# Reading an Interface Swap by Swap: A Minibinder Against Phytanoyl-CoA Dioxygenase

Target, bacterial phytanoyl-CoA dioxygenase: MPKVLTKKQIKQYHDEGFVFPIRIMSKDEALAIAAKIENAEKLYPEEMHAENRNNLHLSFSFLDKLVHNKVVVDVMEDLLGPDLALWATVMFIKEPSSEHYVSWHQDATYMGMNANRFATPWISLSTCNRETGCMTMIPGNHLQEILSHEDTFDNDNILTRGQVIKNVDESLGVDLILEPGEMSIHSGTVVHASKPNRSNNRRVGFALQSYMPPDIKQVVGKNIWTHVRGKQRSDPDGMTLDRPKYDMDPNTVAQRKIANKNLARILYKDSDLKRNY
Starting design, a minibinder and the first template: MELRLSEEDRRELRRLMREAMRRGLGSYDDFLRVIRDYYRRRYGIDPDEDDLDDLFPQFLTAFFFSS

Computed backbone of the complex, before any changes:
């Protein structure tokens, strides 16, 4: 029996590759978290630099609490089973009136895992709609093999290396409209993108990229995991990260540096365009 | 040693990395060489591999498969 999701929501996730919206906190709680992010940007501009927004849950305990939020983890258990670790986190901010966009891609292309049974909640901490540059998903293509990705050199594409899937039928796209305090969940192979933020407001999302059961293994590079629930990972790359005791805990700030080195090596290990899952 | 990383350093390094990608270079080690050459030219500093490994992730744009 599912803890939080309905059977219909679970079926939608498996059939279409995503499910939304899922309320995990009040609008006011989400906006308070967005305000904490803005304050952290002022106090720690290098730690929260726009180009350095991977694994921020290790630097800020208020973001770590989102990784371990009971509703989030119960939902992820409904989809993935009782044993969960987190691969990384990514903070996605689109500034007002920015030309920045995210091209069509599948997450699994960049992650170097031996299987694709992992899922990513994306928590909205602001208004997320067509004007602010919400995600768009292509339903149902997550059941297919990983598509070929091509490098681009467009400065406005904020994907690492600017890689893109060509020939996506955009008329099939579903826009993931979310209020502050709601999340979406998408599979590692669903094709998705987002358009520029044309509004006067920041669009702030926190991606928990991704929860995985322990049978899914890193095969490109090495990763260090955040333990979340159930059985601890025991594979050779199964060292786990500590949780921050407070914002800017020196121990977990140091661990973030190691985790981000490993992430960079996963993302760039096979850069000659031969990385196919 | 902690290498200096100003906003201009970030802009130049990203430009140089994108230029290297257009030439078909894009491995992790290729990017470390780009960074090393930049610091030699700009500041007269010869960073070691540990310094380069610490620096590269600091200006890595977000891992943004969704957004």
């Amino acid at each position: 029996m599912p803890k939080v999701l309905t059977k219909k929501q679970i079926k939608q996730y498996h059939d279409e590759g995503f499910v939304f919206p899922i309320r995990i906190m009040s609008k006011d709680e989400a906006l308070a978290i967005a305000a904490k992010i803005e304050n952290a940007e002022k106090l720690y501009p290098e730690e929260m630099h726009a180009e350095n927004r991977n694994n921020l849950h290790l630097s800020f305990s208020f973001l770590d609490k989102l990784v371990h939020n009971k509703v989030v983890v119960d939902v992820m258990e409904d989809l993935l089973g009782p044993d969960l670790a987190l691969w990384a986190t990514v903070m996605f901010i689109k500034e007002p009136s920015s030309e920045h966009y995210v091209s069509w891609h599948q997450d699994a292309t960049y992650m170097g895992m031996n299987a694709n049974r992992f899922a990513t909640p994306w928590i909205s901490l602001s208004t997320c709609n067509r004007e602010t540059g919400c995600m768009t998903m292509i339903p149902g293509n997550h059941l297919q093999e990983i598509l070929s990705h091509e490098d681009t050199f467009d400065n406005d594409n904020i994907l690492t290396r600017g890689q893109v899937i060509k020939n996506v039928d955009e008329s099939l796209g579903v826009d993931l409209i979310l209020e502050p305090g709601e999340m979406s969940i998408h599979s590692g192979t669903v094709v998705h993108a987002s358009k520029p933020n044309r509004s006067n407001n920041r669009r702030v999302g926190f991606a928990l990229q991704s929860y995985m059961p322990p049978d899914i293994k890193q095969v490109v590079g090495k990763n260090i995991w955040t333990h979340v629930r159930g059985k601890q990972r025991s594979d050779p790359d199964g060292m786990t990260l500590d949780r921050p005791k407070y914002d800017m805990d020196p121990n977990t700030v140091a661990q973030r540096k190691i985790a981000n080195k490993n992430l960079a090596r996963i993302l760039y290990k096979d850069s000659d365009l031969k990385r196919n899952y | 040693m902690e290498l200096r990383l100003s906003e201009e350093d970030r802009r130049e390094l990203r430009r140089l990395m994108r230029e290297a990608m257009r030439r078909g270079l894009g491995s992790y080690d290729d990017f470390l060489r780009v960074i090393r050459d930049y610091y030699r030219r700009r500041y007269g500093i010869d960073p070691d591999e540990d310094d380069l490994d610490d620096l590269f992730p600091q200006f890595l744009t977000a891992f943004f498969f969704s957004s």

Structures and outcomes alike are computed here; nothing has been measured at the bench.

## R10→K

It seems that R10→K, when placed in the template, is strongly unfavorable to predicted binding. The template stays as it is. R10 sits in the binder's first helix, where it forms salt bridges with the target's E46 and E51, hydrogen-bonds to H49 and lies against H49 and E51. The variant has no reliable modelled pose, so the new contacts of K10 cannot be read. Lysine keeps the positive charge, so charge alone is probably not enough here; arginine's larger, flatter head can make more hydrogen bonds.

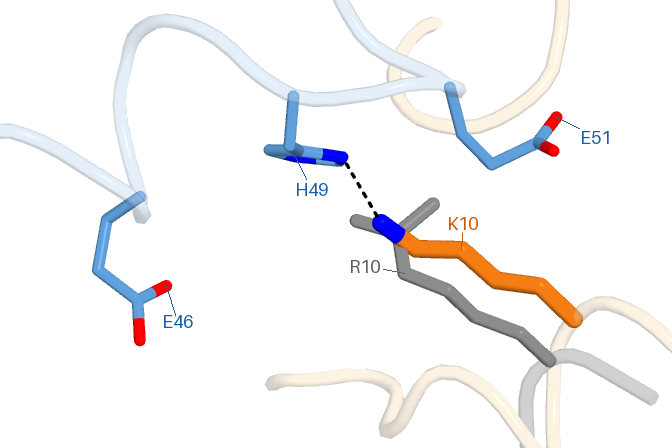
R10→K in close-up, with the old side chain gray, the new one orange and the target's E46, H49 and E51 blue. Throughout, dashed lines are the polar contacts of just the one model drawn; the discussion ignores those that don't recur across predictions.

## F65→E

For the F65→E variant, predicted binding to the target probably deteriorates, and by a wide margin. The template is kept. F65 lies in the loop at the binder's C-terminal end, resting on the target's D107, Y110 and L267. The model gives no dependable placement for E65. The likely trouble is that a large aromatic gives way to a negative charge, close to a target residue, D107, that is itself negative.

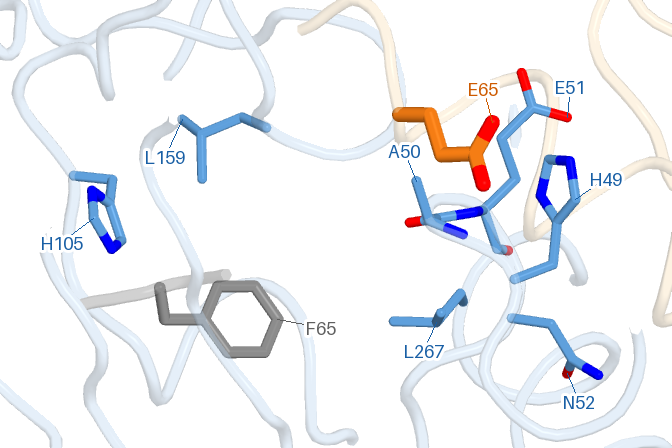
F65→E, with the variant laid onto the earlier design's pose and the target's H49, A50, E51, N52, H105, L159 and L267 drawn.

## L5→H/R10→I/A62→L

Variant L5→H/R10→I/A62→L behaves as a compromised binder in the predictions, and the template is unchanged. L5, just before the first helix, only grazes the target's E46. R10 makes the charged contacts with E46 and E51 described above. A62, in the third helix, hydrogen-bonds to T160 through its backbone. No trustworthy pose emerges for the variant. Isoleucine cannot pair with the two target acids, which may well contribute, but the three swaps come together and none can be blamed alone.

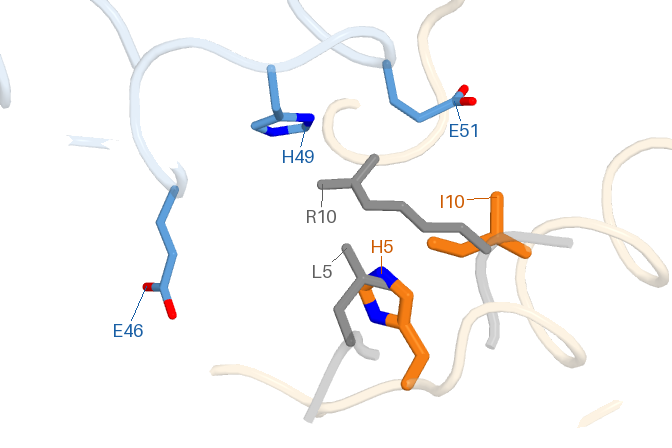
L5→H and R10→I in close-up, with the target's E46, H49 and E51.

## F63→Q

Where F63→Q is made, this binder's predicted affinity slips badly, so the template carries on without it. F63 is in the third helix and rests on the target's V90 and L267, two greasy side chains. The pose of the variant is too uncertain to show what Q63 does instead. A plausible reading is that a polar amide is a poor replacement for an aromatic ring in a nonpolar spot.

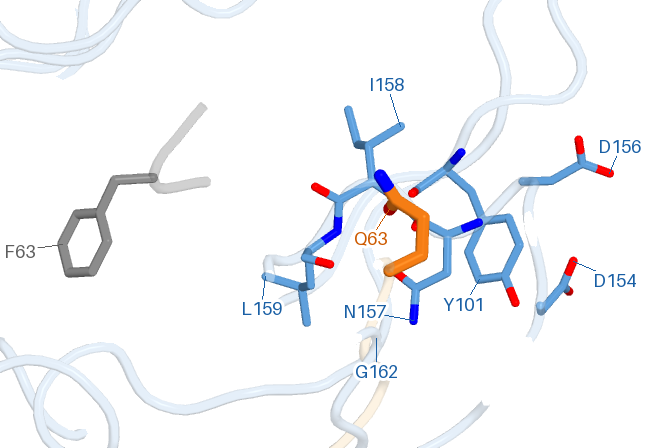
F63→Q, with the variant laid onto the earlier design's pose and the target's Y101, D154, D156, N157, I158, L159 and G162 drawn.

## D53→Y/A62→R

It seems that D53→Y/A62→R, when placed in the template, is very unfavorable to predicted binding. It is not carried forward. D53, in the third helix, forms a salt bridge with the target's R265 and lies against K261; A62 offers its backbone hydrogen bond to T160. The variant's contacts cannot be modelled with confidence. Tyrosine has no negative charge to offer R265 and K261, a likely cost, though A62→R may share in the loss.

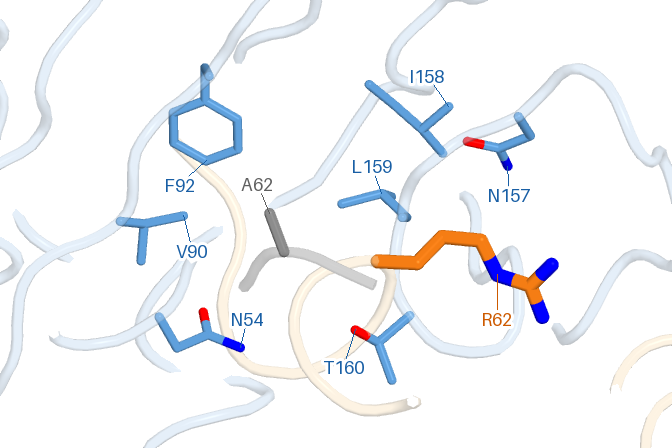
A62→R, with the variant laid onto the earlier design's pose and the target's N54, V90, F92, N157, I158, L159 and T160 drawn.

## Q58→M/S67→Q

For the Q58→M/S67→Q variant, predicted binding to the target probably improves, and this design becomes the new template. Residue 58, in the third helix, lightly meets the target's E51 and N52 both before and after. S67, the last residue, touches F92 and hydrogen-bonds to R203 through both backbone and side chain; Q67 gives that up for slight contact with H100 and I158. The pose also moves. These contacts do not explain the gain, and the two swaps are not separated.

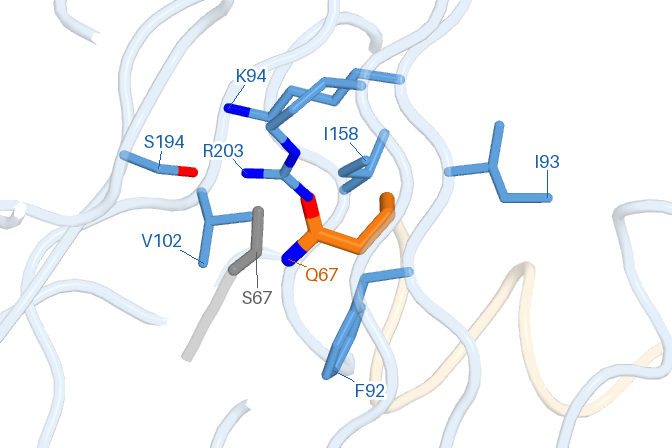
S67→Q, with the old binder laid onto the new pose and the target's F92, I93, K94, V102, I158, S194 and R203 drawn.

## L5→F/F59→Y/F63→W

Variant L5→F/F59→Y/F63→W behaves as a compromised binder in the predictions, and the template stays. F5 finds no lasting target contact, while Y59 still lies against E51 as F59 does. At 63, a backbone hydrogen bond moves from the target's Y268 to T160. As the pose shifts, D53 gains a salt bridge with K261, M58 settles on N52 and the backbone of L60 bonds to Y268. Against this, E7 loses its hydrogen bond to H49, and R10 loses both its bond to H49 and its salt bridge with E46. The weakened polar cluster in the first helix may explain the result, but no single swap can be held responsible.

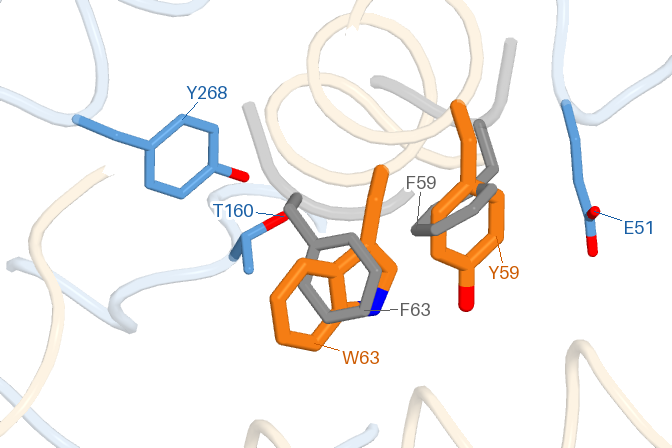
F59→Y and F63→W in close-up, with the target's E51, T160 and Y268.

## R10→G

Where R10→G is made, this binder's predicted affinity slips by a large amount, and the template is retained. R10 here still bridges to the target's E46 and E51 and bonds to H49. Glycine has no side chain with which to do any of this, the probable reason for the loss. The variant's pose is too uncertain to reveal any replacement contacts.

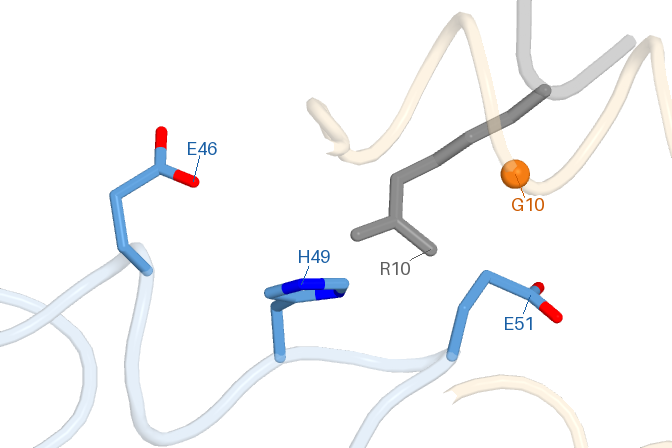
R10→G in close-up, with the target's E46, H49 and E51.

## A62→K

It seems that A62→K, when placed in the template, is inconsequential for predicted binding. The template therefore stays. A62 sits against the target's E51; K62 instead brushes H100 and I158. In the shifted pose, R22 gains a hydrogen bond to N155 and Q67 reaches W122 and M135, while T61 loses its bond to the backbone of E51. Gains and losses may roughly cancel.

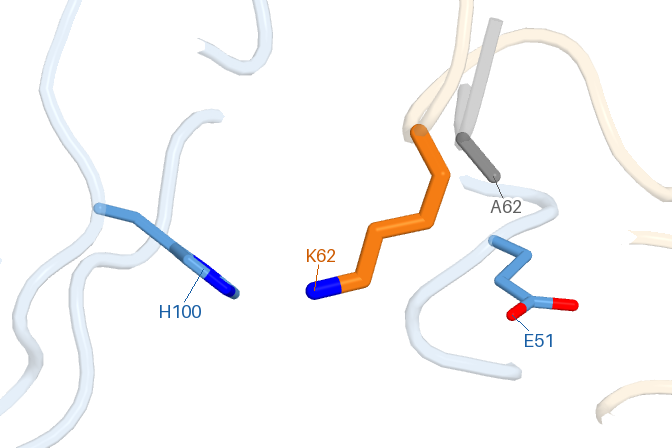
A62→K in close-up, with the target's E51 and H100.

## S6→T/D50→E/M58→Q

For the S6→T/D50→E/M58→Q variant, predicted binding to the target probably deteriorates, and the template is unchanged. Positions 6 and 50 have no lasting target contact before or after. M58→Q restores the starting residue, which lightly meets H49 as well as E51 and N52. With the pose shifted, R22 bonds to N155, F63 pairs backbone to backbone with T160, and Q67 reaches W122, but E7 loses its hydrogen bond to H49. That loss may matter, though the contacts give no clear verdict and the swaps are not isolated.

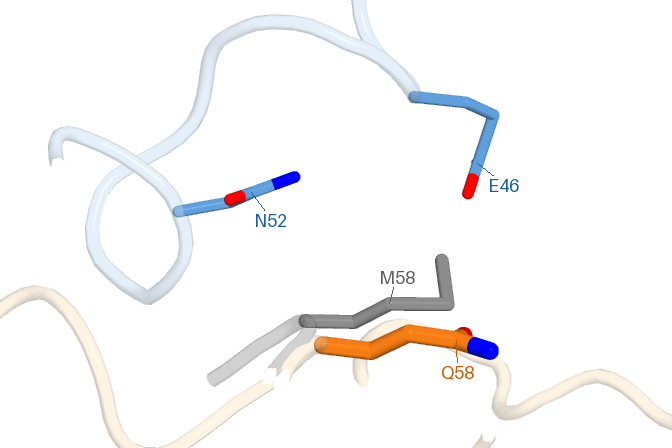
M58→Q in close-up, with the target's E46 and N52.

## F59→M

Variant F59→M behaves as an improved binder in the predictions and becomes the new template. F59, in the third helix, lies against the target's E51, which M59 touches only lightly. Elsewhere, the backbone of Q67 gains a hydrogen bond to R203, while T61 loses one to N54. The swap stands alone, so the gain belongs to it, yet the contacts offer no obvious reason. One possibility is that a flexible, nonaromatic chain suits the spot beside a charged residue.

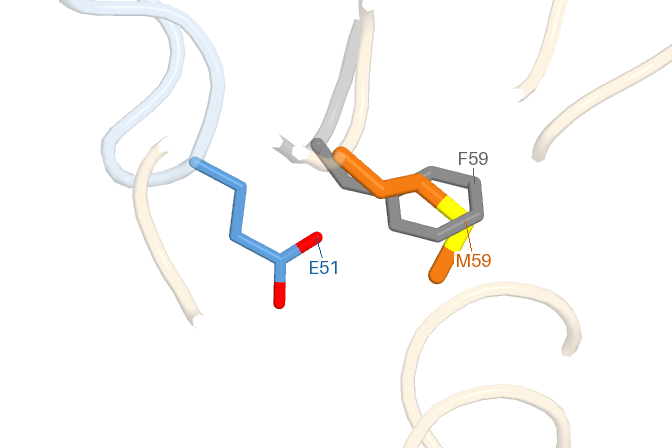
F59→M in close-up, with the target's E51.

## E7→H/A62→Y/F64→S

Where E7→H/A62→Y/F64→S is made, this binder's predicted affinity slips heavily, and the template is kept. E7 hydrogen-bonds to the target's H49 and A62 rests on E51; H7 and Y62 keep no steady contact. F64, in the third helix, covers N54, V90, L263 and L267 and bonds to T160 through its backbone. S64 manages only slight contact with Y110, L159, T160 and L267. R10 does gain contact with E51, while S66 leaves I158. Losing a large aromatic at 64 is a likely part of the cost, but the trio does not isolate it.

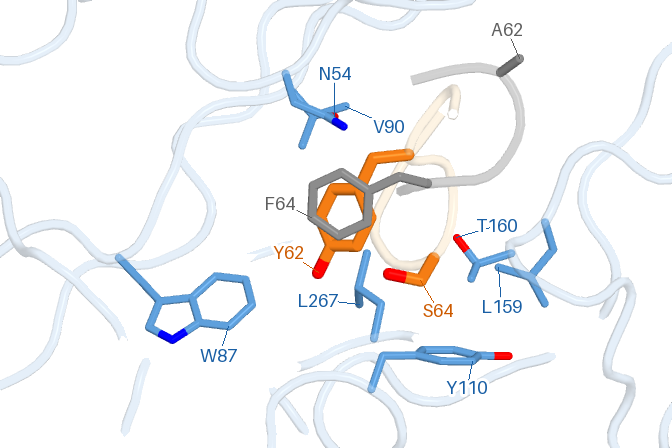
A62→Y and F64→S, with the old binder laid onto the new pose and the target's N54, W87, V90, Y110, L159, T160 and L267 drawn.

## D53→E/P57→A/T61→S

It seems that D53→E/P57→A/T61→S, when placed in the template, is favorable to predicted binding, so the variant becomes the new template. All three positions are in the third helix. E53 keeps the salt bridge with the target's R265 and the contact with K261, as expected when the negative charge is retained. A57 still meets N260 and K261. S61 keeps its hydrogen bonds to E51 and R53, and adds one to N54. Elsewhere, R10 rests on E51, D50 bridges to K261 and F64 reaches Y110. The three swaps share the credit.

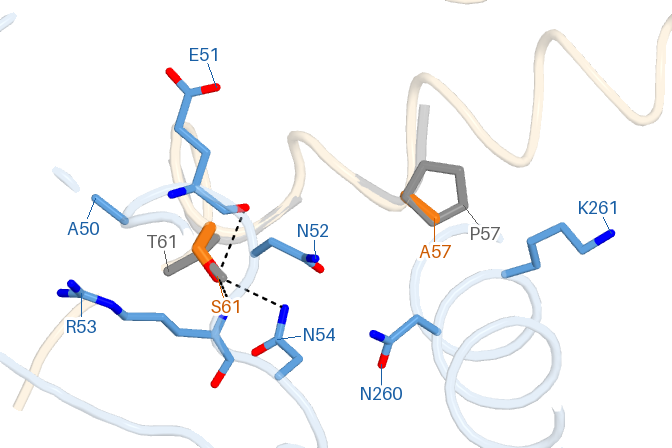
P57→A and T61→S in close-up, with the target's A50, E51, N52, R53, N54, N260 and K261.

## M58→P/F64→Y

For the M58→P/F64→Y variant, predicted binding to the target probably improves, and the design is carried forward. P58 sits on the target's N52, where M58 only grazes E51 and N52. F64 meets Y110 and L267; Y64 keeps both and adds R161, Y268 and S271. The pose shifts: the backbones of G26 and L60 bond to R161 and Y268, and M59 rests on E51, while R10 and R14 lose some contact with E51 and D50 loses its bridge to K261. Tyrosine keeps the aromatic ring and adds a polar group, which may suit this mixed surface, though P58 may also contribute.

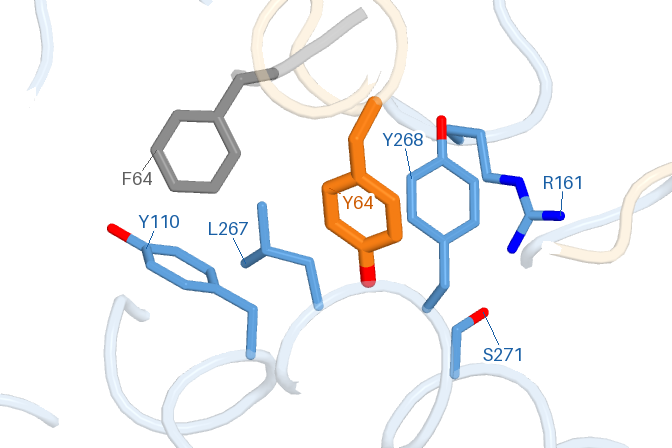
F64→Y, with the old binder laid onto the new pose and the target's Y110, R161, L267, Y268 and S271 drawn.

## The Final Design

This last variant is the overall best, predicted to be far better than the starting design. It carries D53→E, P57→A, Q58→P, F59→M, T61→S, F64→Y and S67→Q.

Final design: MELRLSEEDRRELRRLMREAMRRGLGSYDDFLRVIRDYYRRRYGIDPDEDDLEDLFAPMLSAFYFSQ

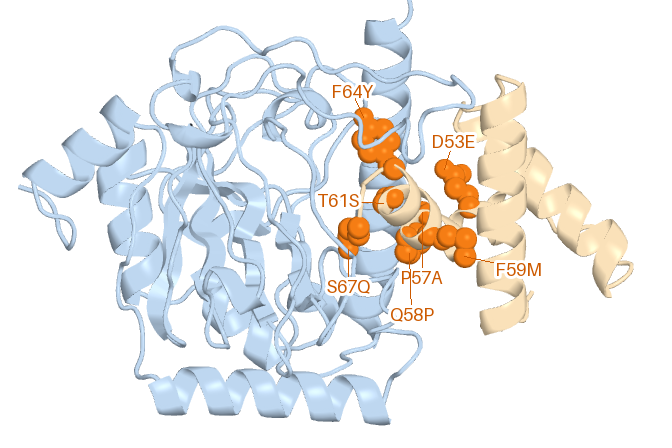
The whole final complex, with the target pale blue, the binder pale orange and the side chains that differ from the start shown as orange spheres.

## What This Target Wants from a Binder

The predictions favor a first helix that presents arginine at position 10 to the target's E46, H49 and E51. Lysine and glycine each fail there alone, and isoleucine fails in company, so neither charge alone nor bulk alone looks sufficient. E7 supports this cluster through H49, although its only replacement, histidine, is tested alongside other swaps.

In the third helix, position 53 appears to need an acid facing K261 and R265: aspartate and glutamate both serve, while tyrosine appears only in a failing pair. Positions 63 and 65 favor phenylalanine. Glutamine at 63 and glutamate at 65 each do great harm alone; tryptophan at 63 fares poorly only within a trio, so it remains uncertain. Position 64 seems to want a large aromatic, with tyrosine in the best design and serine in a failing trio.

Position 59 favors methionine over phenylalanine, the clearest single gain. Alanine at 62 is a safe choice: lysine is neutral, and the larger leucine, arginine and tyrosine appear only in losing combinations. Proline at 58, alanine at 57, serine at 61 and glutamine at 67 all arrive in winning groups, so their separate worth is unknown. Above all, the predictions advise against removing the arginine at 10 or placing polar or charged side chains where phenylalanines 63 and 65 meet the target.